The target is an EthD domain-containing protein from Bacillales.

Target sequence: MAKMVIMYEEPKDKEKFDEHYFNVHVPLGRNIPNIIKDSVHRVVGSQNTQLNLYLITILEFENMEKLQKAFASPEAKLAEEDGQNFFQYLEKPPIISIID

Starting antibody Fv, with heavy (HC) and light (LC) chains each numbered sequentially: VH: QVQLVQSGSELKKPGASVKVSCKASGYIVQLYAMNWVRQAPGQGLEWMGWINLNTGKPTYAQGFTGRFVFSLDTSVSTAYLQISSLKAEDTAVYYCARSLYFRLGDKIWVLGMDVWGQGTTVTVSS VL: DIQMTQSPSTLSASVGDRVTITCRASQSIDDDLAWYQQKPGKAPKLLIYKADDLDSGVPSRFSGSGSGTEFTLTISSLQPDDFATYYCQQLDDLPFTFGQGTKLEIK

This is the structural model for those sequences.
Amino acid sequence: MAKMVIMYEEPKDKEKFDEHYFNVHVPLGRNIPNIIKDSVHRVVGSQNTQLNLYLITILEFENMEKLQKAFASPEAKLAEEDGQNFFQYLEKPPIISIID
Amino acid sequence: QVQLVQSGSELKKPGASVKVSCKASGYIVQLYAMNWVRQAPGQGLEWMGWINLNTGKPTYAQGFTGRFVFSLDTSVSTAYLQISSLKAEDTAVYYCARSLYFRLGDKIWVLGMDVWGQGTTVTVSS
Amino acid sequence: DIQMTQSPSTLSASVGDRVTITCRASQSIDDDLAWYQQKPGKAPKLLIYKADDLDSGVPSRFSGSGSGTEFTLTISSLQPDDFATYYCQQLDDLPFTFGQGTKLEIK
């Protein structure tokens, strides 16, 4: 089991970020091969952190090999390129962790 | 499309310095490192090291721990290679190339270098 | 440092030939090996990662195999576009060393 956790802090422009992320970016991400499960979570509260967390996306893969192949795929490259279309609405780049 | 665009070719004298730029576009930097690769005339590829695009922490191969400095300008997504005290043997093509990597505790998983800059020729002659 | 040794250094072949290039590591690198193609005056291009996985857009006539210390790149039916220099690179342990290259020439 391998998961990628992508954490976004509060955007400069929440409306434009949400519009693009949910209507364009999430569908592109769903085309990435080997994803068992994807989920997007709005952050309703945080404690003991200086991060102003807003939204968390979790992508689940069978194992690390499947995750690596997924991010080498042309579908992943298209999703990556789309990032330039909504990063202008972000104050900071997303924080990315890989967990088991 | 993800692209790496390098600065133009340089003609230098021994003892001078050079700074090669590599501008990245169109990708999420948190999953990548920028590699520097040297190719002397008629020779093979030589890995010089890499720089973490998120932290700016460089790692150098053994032969490149002195006169060679990797750096980042985070404001413009540009990596730099600076070579000081240039020698004739520094004459080469210098490539930047990104690689996808994942840090898992003590282990680093690296997938090949999928996007390369066009190369910058540095010529050092008296 | 992990030494990567390619063989042969130069290979002459004709269009339509099946060719095999070998890469040997001085210690086990599991499957952490990439193959690159380089044409004169051009940057290298990734062909294969993790020993046997084709990068997107790479023709299916290219294949990789091996694990541990012995690896091969095979071109099943050589095309005119395939005359180039080929490099392996180990990605198991720092520094990420390249093989010395194999020049594939037209016979």

All structures and outcomes here come from comparing computer predictions of the complex, and none is measured.

The first variant combines HC L111F with LC S56L and ranks worse than the starting design. In CDR-H3, the leucine at HC 111 rests against target Q68, whereas the bulkier phenylalanine meets target A72. In CDR-L2, serine and leucine at LC 56 both lie against target P74. The larger side chains bring no evident gain, though the contacts do not show which is responsible for the decline.

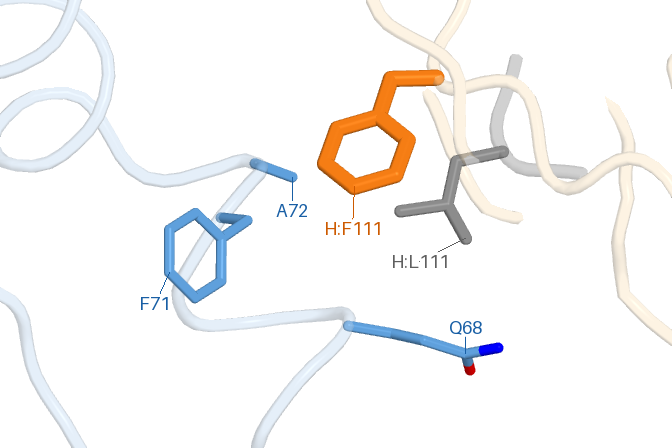
HC L111F beside target Q68, F71 and A72, with the old side chain in gray, the new one in orange and target residues in blue. The close-ups each come from a single predicted structure, whose polar contacts are dashed; a bond that most other predictions lack is treated as absent in the text.

With HC Y27R, HC I28V and LC D53V, predicted affinity is far lower than at the start. The two original CDR-H1 residues have little contact with the target, but LC D53 in CDR-L2 forms a salt bridge with target K69, which valine cannot make. That loss is one plausible cause, although the variant has no reliably modelled pose in which to check it.

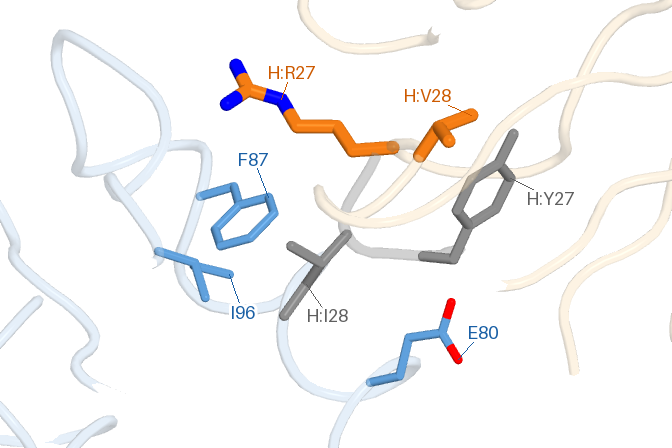
HC Y27R and HC I28V, overlaid on the earlier pose, with target E80, F87 and I96.

HC G26I, HC Q30L and HC L111M together rank better than the start, and this variant becomes the running best. In CDR-H1, glycine at HC 26 only grazes target Q84, while isoleucine lies against both E81 and Q84. HC 30 trades contact with target P93 and a hydrogen bond to the P94 backbone for packing against P94 and I96, a nonpolar surface that should suit leucine. HC M111 leaves target Q68 and just brushes A72. The gain therefore seems to lie in CDR-H1, though no mutation is isolated.

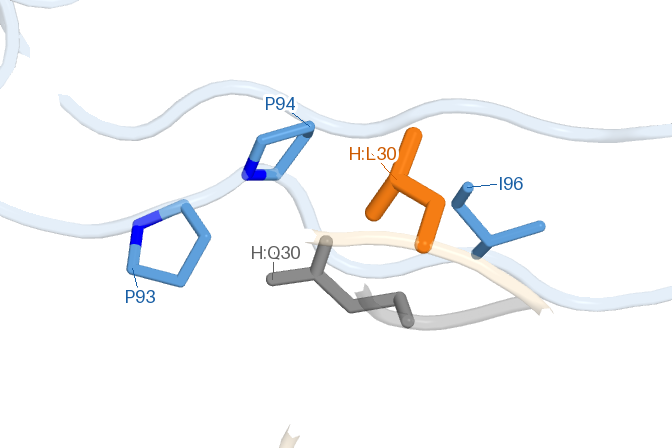
HC Q30L with target P93, P94 and I96.

Pairing the reversion HC I26G with HC K107D leaves predicted affinity about level with the running best, which stays in place. Glycine gives up the packing against target E81 and Q84, and HC 107 in CDR-H3 makes no lasting contact with either charge. Unless the two effects cancel, the isoleucine's contacts contribute little.

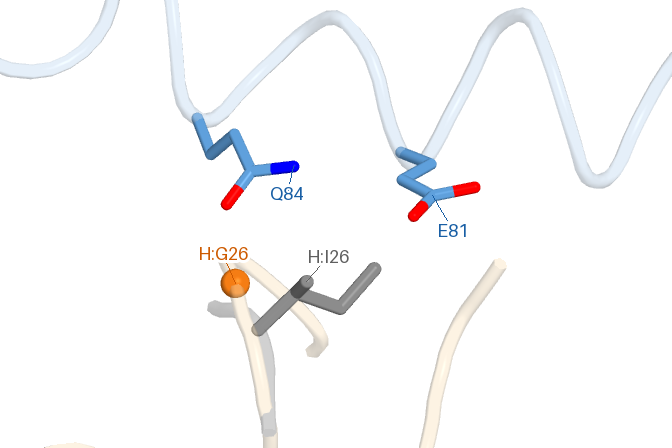
HC I26G with target E81 and Q84.

The next variant carries HC L31H, HC Y32H and HC D114W, and it is far inferior by the score. In the running best, HC L31 and HC Y32 in CDR-H1 sit against target M4 and E80 respectively, and HC D114 in CDR-H3 forms a salt bridge with target K77. Histidine is more polar than the leucine it replaces, and tryptophan has no charge to offer the lysine. Either change could matter, but the new complex is too uncertain to interpret.

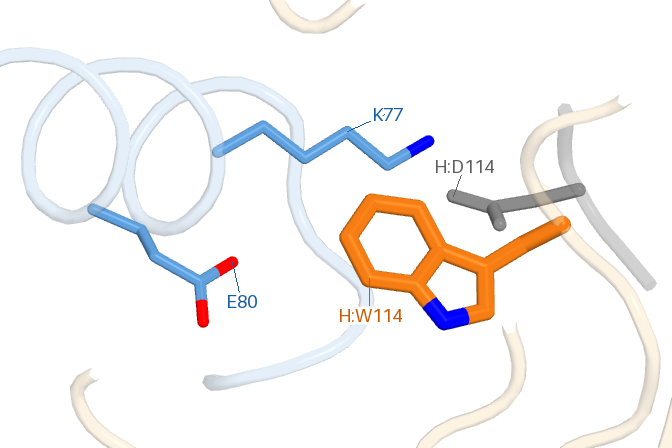
HC D114W with target K77 and E80.

Three CDR-H3 mutations, HC R98N, HC F102D and HC L104W, are predicted to weaken binding. HC 98 loses its salt bridge with target E80. HC F102 covers target L67, Q68 and I98, whereas the aspartate touches N63 and hydrogen-bonds to the M64 backbone. Tryptophan at HC 104 loses the leucine's contact with target M64 and finds no steady replacement. The antibody adopts a different pose, in which the new polar contact apparently fails to make up for the lost charge pair and nonpolar packing.

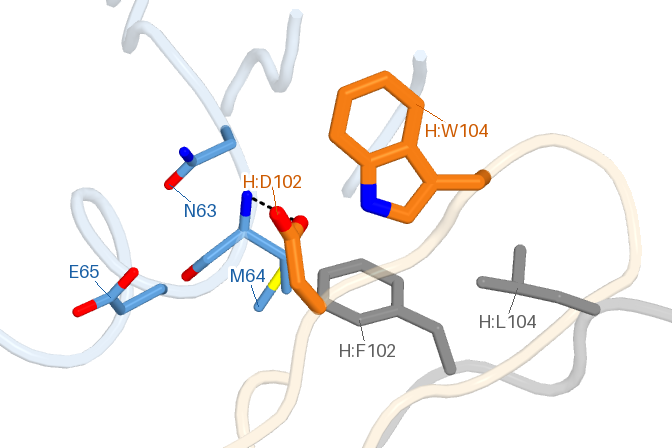
HC F102D and HC L104W with target N63, M64 and E65, the old binder overlaid on the new pose.

A variant with HC L30I, HC L100N and HC L104I ranks far worse than the running best. All three leucines meet nonpolar parts of the target: HC 30 at P94 and I96, HC 100 at F71 and A72, and HC 104 at M64. Asparagine puts a short polar group into that set, and isoleucine branches closer to the backbone than leucine, so each could disturb the fit. The prediction settles on no dependable arrangement, leaving the cause open.

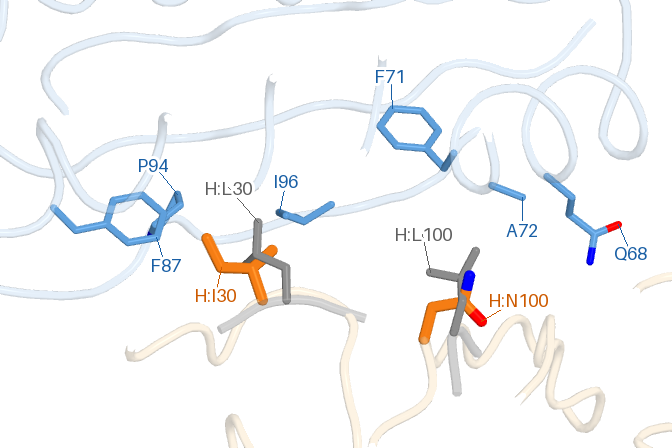
HC L30I and HC L100N with target residues including F71, A72, P94 and I96.

HC I26V with HC I28V makes no appreciable difference to the ranking, and neither is carried forward. Valine at HC 26 keeps the contacts with target E81 and Q84, and valine at HC 28 rests on target E80, which the isoleucine only skims. These CDR-H1 positions appear to tolerate a small trim that preserves their chemistry.

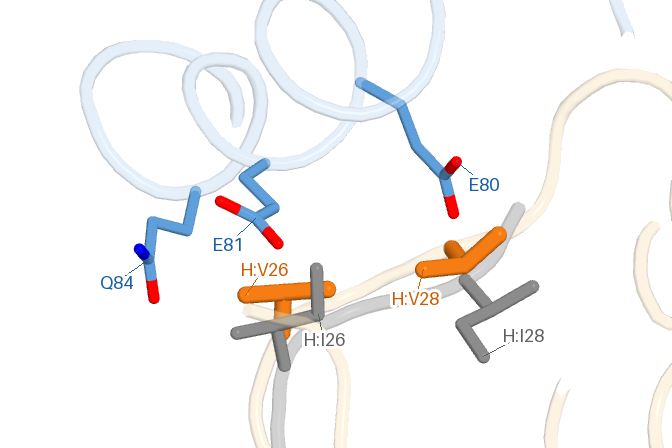
HC I26V and HC I28V with target E80, E81 and Q84.

Predicted affinity is far lower when HC I26P is combined with LC D53Y. Proline replaces a side chain lying against target E81 and Q84, and it may also constrain the CDR-H1 backbone. Tyrosine removes the negative charge that pairs LC 53 with target K69. The variant cannot be placed with confidence, but this is the second large drop to involve that charge.

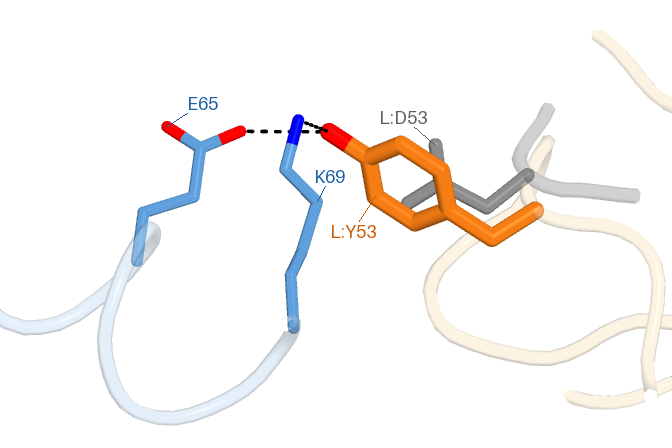
LC D53Y with target E65 and K69.

The variant with HC Y27Q and HC L31F ranks about the same as the running best and is not kept. HC 27 goes from packing against target F87 to glancing contact with Q84 and F87. At HC 31, phenylalanine retains the leucine's contact with target M4 and also reaches F71 and I96. An aromatic ring gained at one position may offset the ring lost at the other, or both changes may be minor.

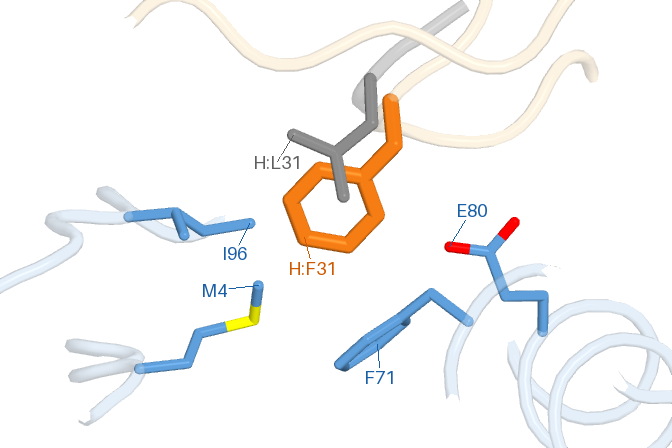
HC L31F with target M4, F71, E80 and I96.

Combining HC I26G with HC L30E is predicted to weaken binding greatly. The original side chains contact target E81 and Q84 from HC 26, and P94 and I96 from HC 30, while the variant yields no trustworthy pose. Because HC I26G is tolerated alongside HC K107D, suspicion falls mainly on HC L30E. A charged carboxylate is costly to strip of water, and proline and isoleucine side chains offer it nothing in return.

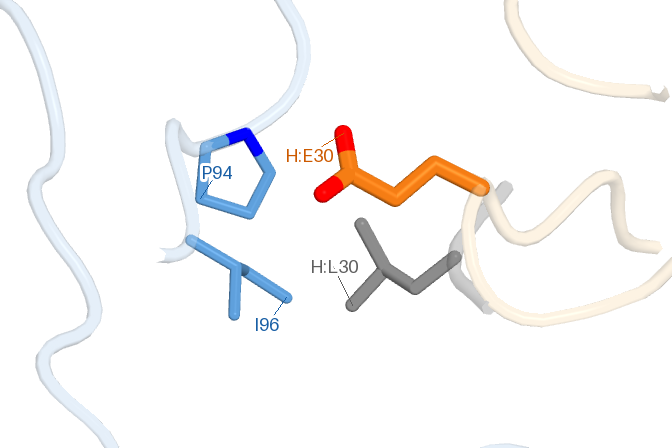
HC L30E, overlaid on the earlier pose, with target P94 and I96.

HC L104R and HC D114E, both in CDR-H3, give a variant that is far inferior by the score. Arginine brings a charge to a position where leucine lies against target M64. Glutamate keeps the charge of HC D114, but its extra length could upset the salt bridge with target K77. Both explanations are tentative, since the new contacts cannot be modelled reliably.

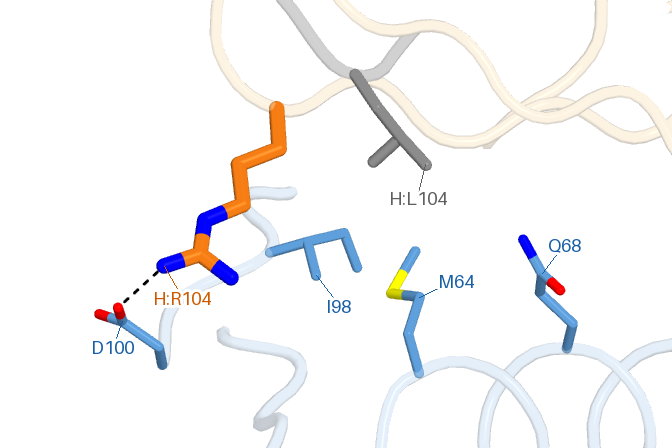
HC L104R with target M64, Q68, I98 and D100.

With HC L30W and HC F102L, predicted affinity is higher, and both mutations enter the running best. Tryptophan at HC 30 keeps the contact with target P94, gives up I96 and extends to G83 and F86. The backbones of HC W30 and HC L31 also gain hydrogen bonds to target E80. Leucine at HC 102 holds on to target I98 but loses L67 and Q68. The broad indole ring may seat CDR-H1 more snugly, although the smaller residue in CDR-H3 could contribute too.

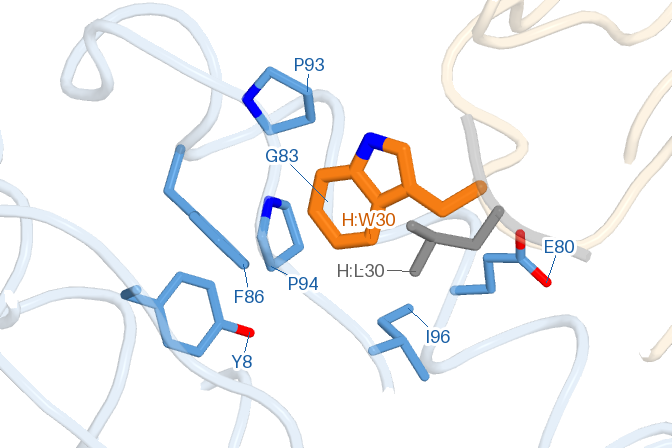
HC L30W with target residues including E80, G83, F86 and P94.

Against this new running best, HC W30Q with LC D53I ranks far worse. Glutamine at HC 30 retains only a faint contact with target P94, and the backbone hydrogen bonds from HC 30 and HC 31 to target E80 disappear. Isoleucine at LC 53 still touches target K69 but cannot form the salt bridge. Separate parts of the interface lose contacts at once, and both losses may count.

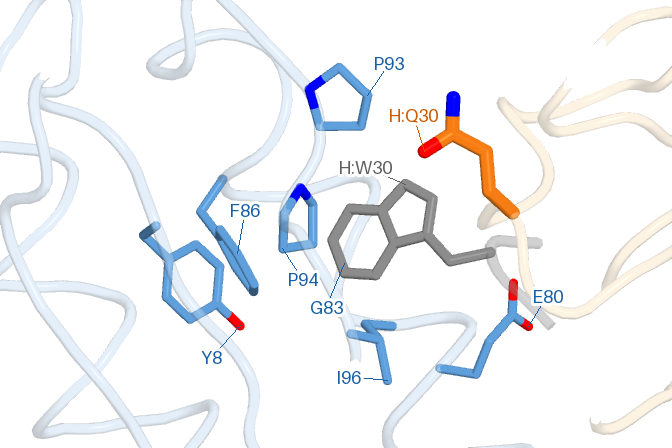
HC W30Q with target residues including E80, G83, F86 and P94.

The pair LC Y49D and LC D53E is inferior by the score. LC Y49, a framework residue, leans on target A72, and the short aspartate makes no steady contact in its place. Glutamate at LC 53 loses the salt bridge with target K69 despite keeping the charge, so charge alone does not secure that pairing here. Elsewhere, LC S56 leaves target P74 and HC L31 loses its backbone hydrogen bond to E80, suggesting that the disturbance spreads across the interface.

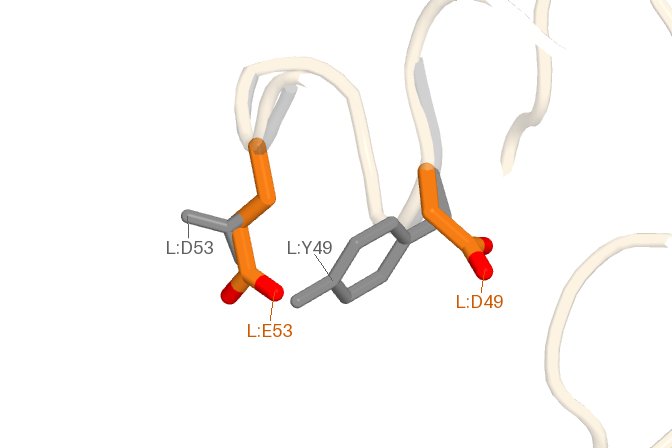
LC D53E and LC Y49D, the old binder overlaid on the new pose, with no target residue near enough to be drawn.

HC L100R together with HC L104V is predicted to strengthen binding greatly, and both are kept. Leucine at HC 100 contacts target F71 and A72. Arginine stays against F71, hydrogen-bonds to its backbone, lies along target K77 and forms a salt bridge with E80. Its long hydrocarbon stem and charged tip seem well matched to this mixed surface. Valine at HC 104 keeps target I98 and releases M64. The pose also shifts, bringing HC V29 against target E81, G83 and Q84, while HC I26 leaves E81, HC L31 leaves F71 and HC Y32 leaves E80. Arginine offers the most visible explanation, but the two mutations are not tested separately.

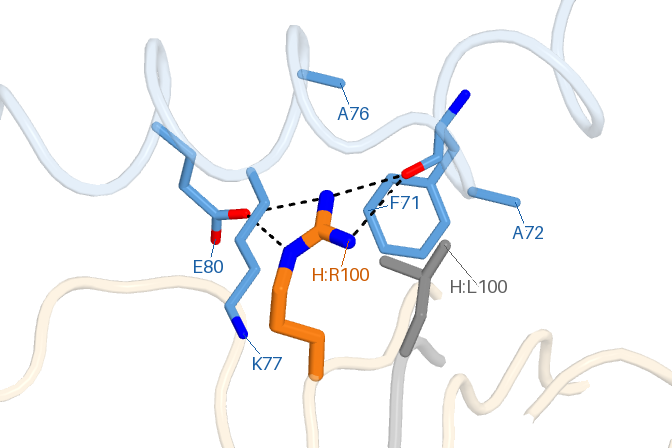
HC L100R with target F71, A72, A76, K77 and E80.

This last variant is the best overall, ranking far better than the start with a confidently predicted interface. It carries HC G26I, HC Q30W, HC L100R, HC F102L, HC L104V and HC L111M, and its LC is unchanged.

Final sequence: VH: QVQLVQSGSELKKPGASVKVSCKASIYIVWLYAMNWVRQAPGQGLEWMGWINLNTGKPTYAQGFTGRFVFSLDTSVSTAYLQISSLKAEDTAVYYCARSRYLRVGDKIWVMGMDVWGQGTTVTVSS VL: DIQMTQSPSTLSASVGDRVTITCRASQSIDDDLAWYQQKPGKAPKLLIYKADDLDSGVPSRFSGSGSGTEFTLTISSLQPDDFATYYCQQLDDLPFTFGQGTKLEIK

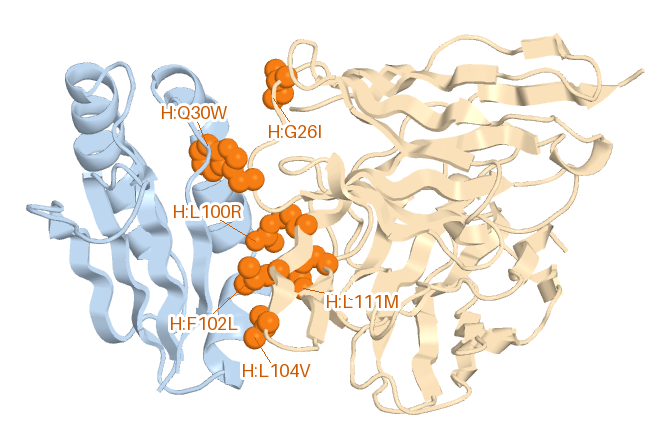
The whole final complex, with the target in pale blue, the binder in pale orange and side chains that differ from the start as orange spheres.

The predictions favor a binder that covers two largely nonpolar patches on this target and pairs with the charges of the helix at K77, E80 and E81. On one patch, a large aromatic residue at HC 30 spans target G83, F86, F87, L90, P93 and P94, flanked by HC V29 and HC L31. On the other, modest aliphatic residues at HC 102 and HC 104 meet target I98, while HC W109 and HC M111 cover the stretch from M64 to A72. For the charges, the favored arrangement has arginine at HC 100 for target E80, arginine at HC 98 for E81 and aspartate at HC 114 for K77. Tyrosine at LC 49 adds packing and a hydrogen bond at target A72, whereas HC 26 accepts glycine, valine or isoleucine.

The predictions argue against a charge at HC 30, charged or much bulkier residues at HC 102 and HC 104, and replacing HC D114, even with glutamate. They also favor keeping LC D53: every variant that changes it ranks worse, although its salt bridge with target K69 is not among the final contacts. Each of these preferences is inferred from mutations made in combination.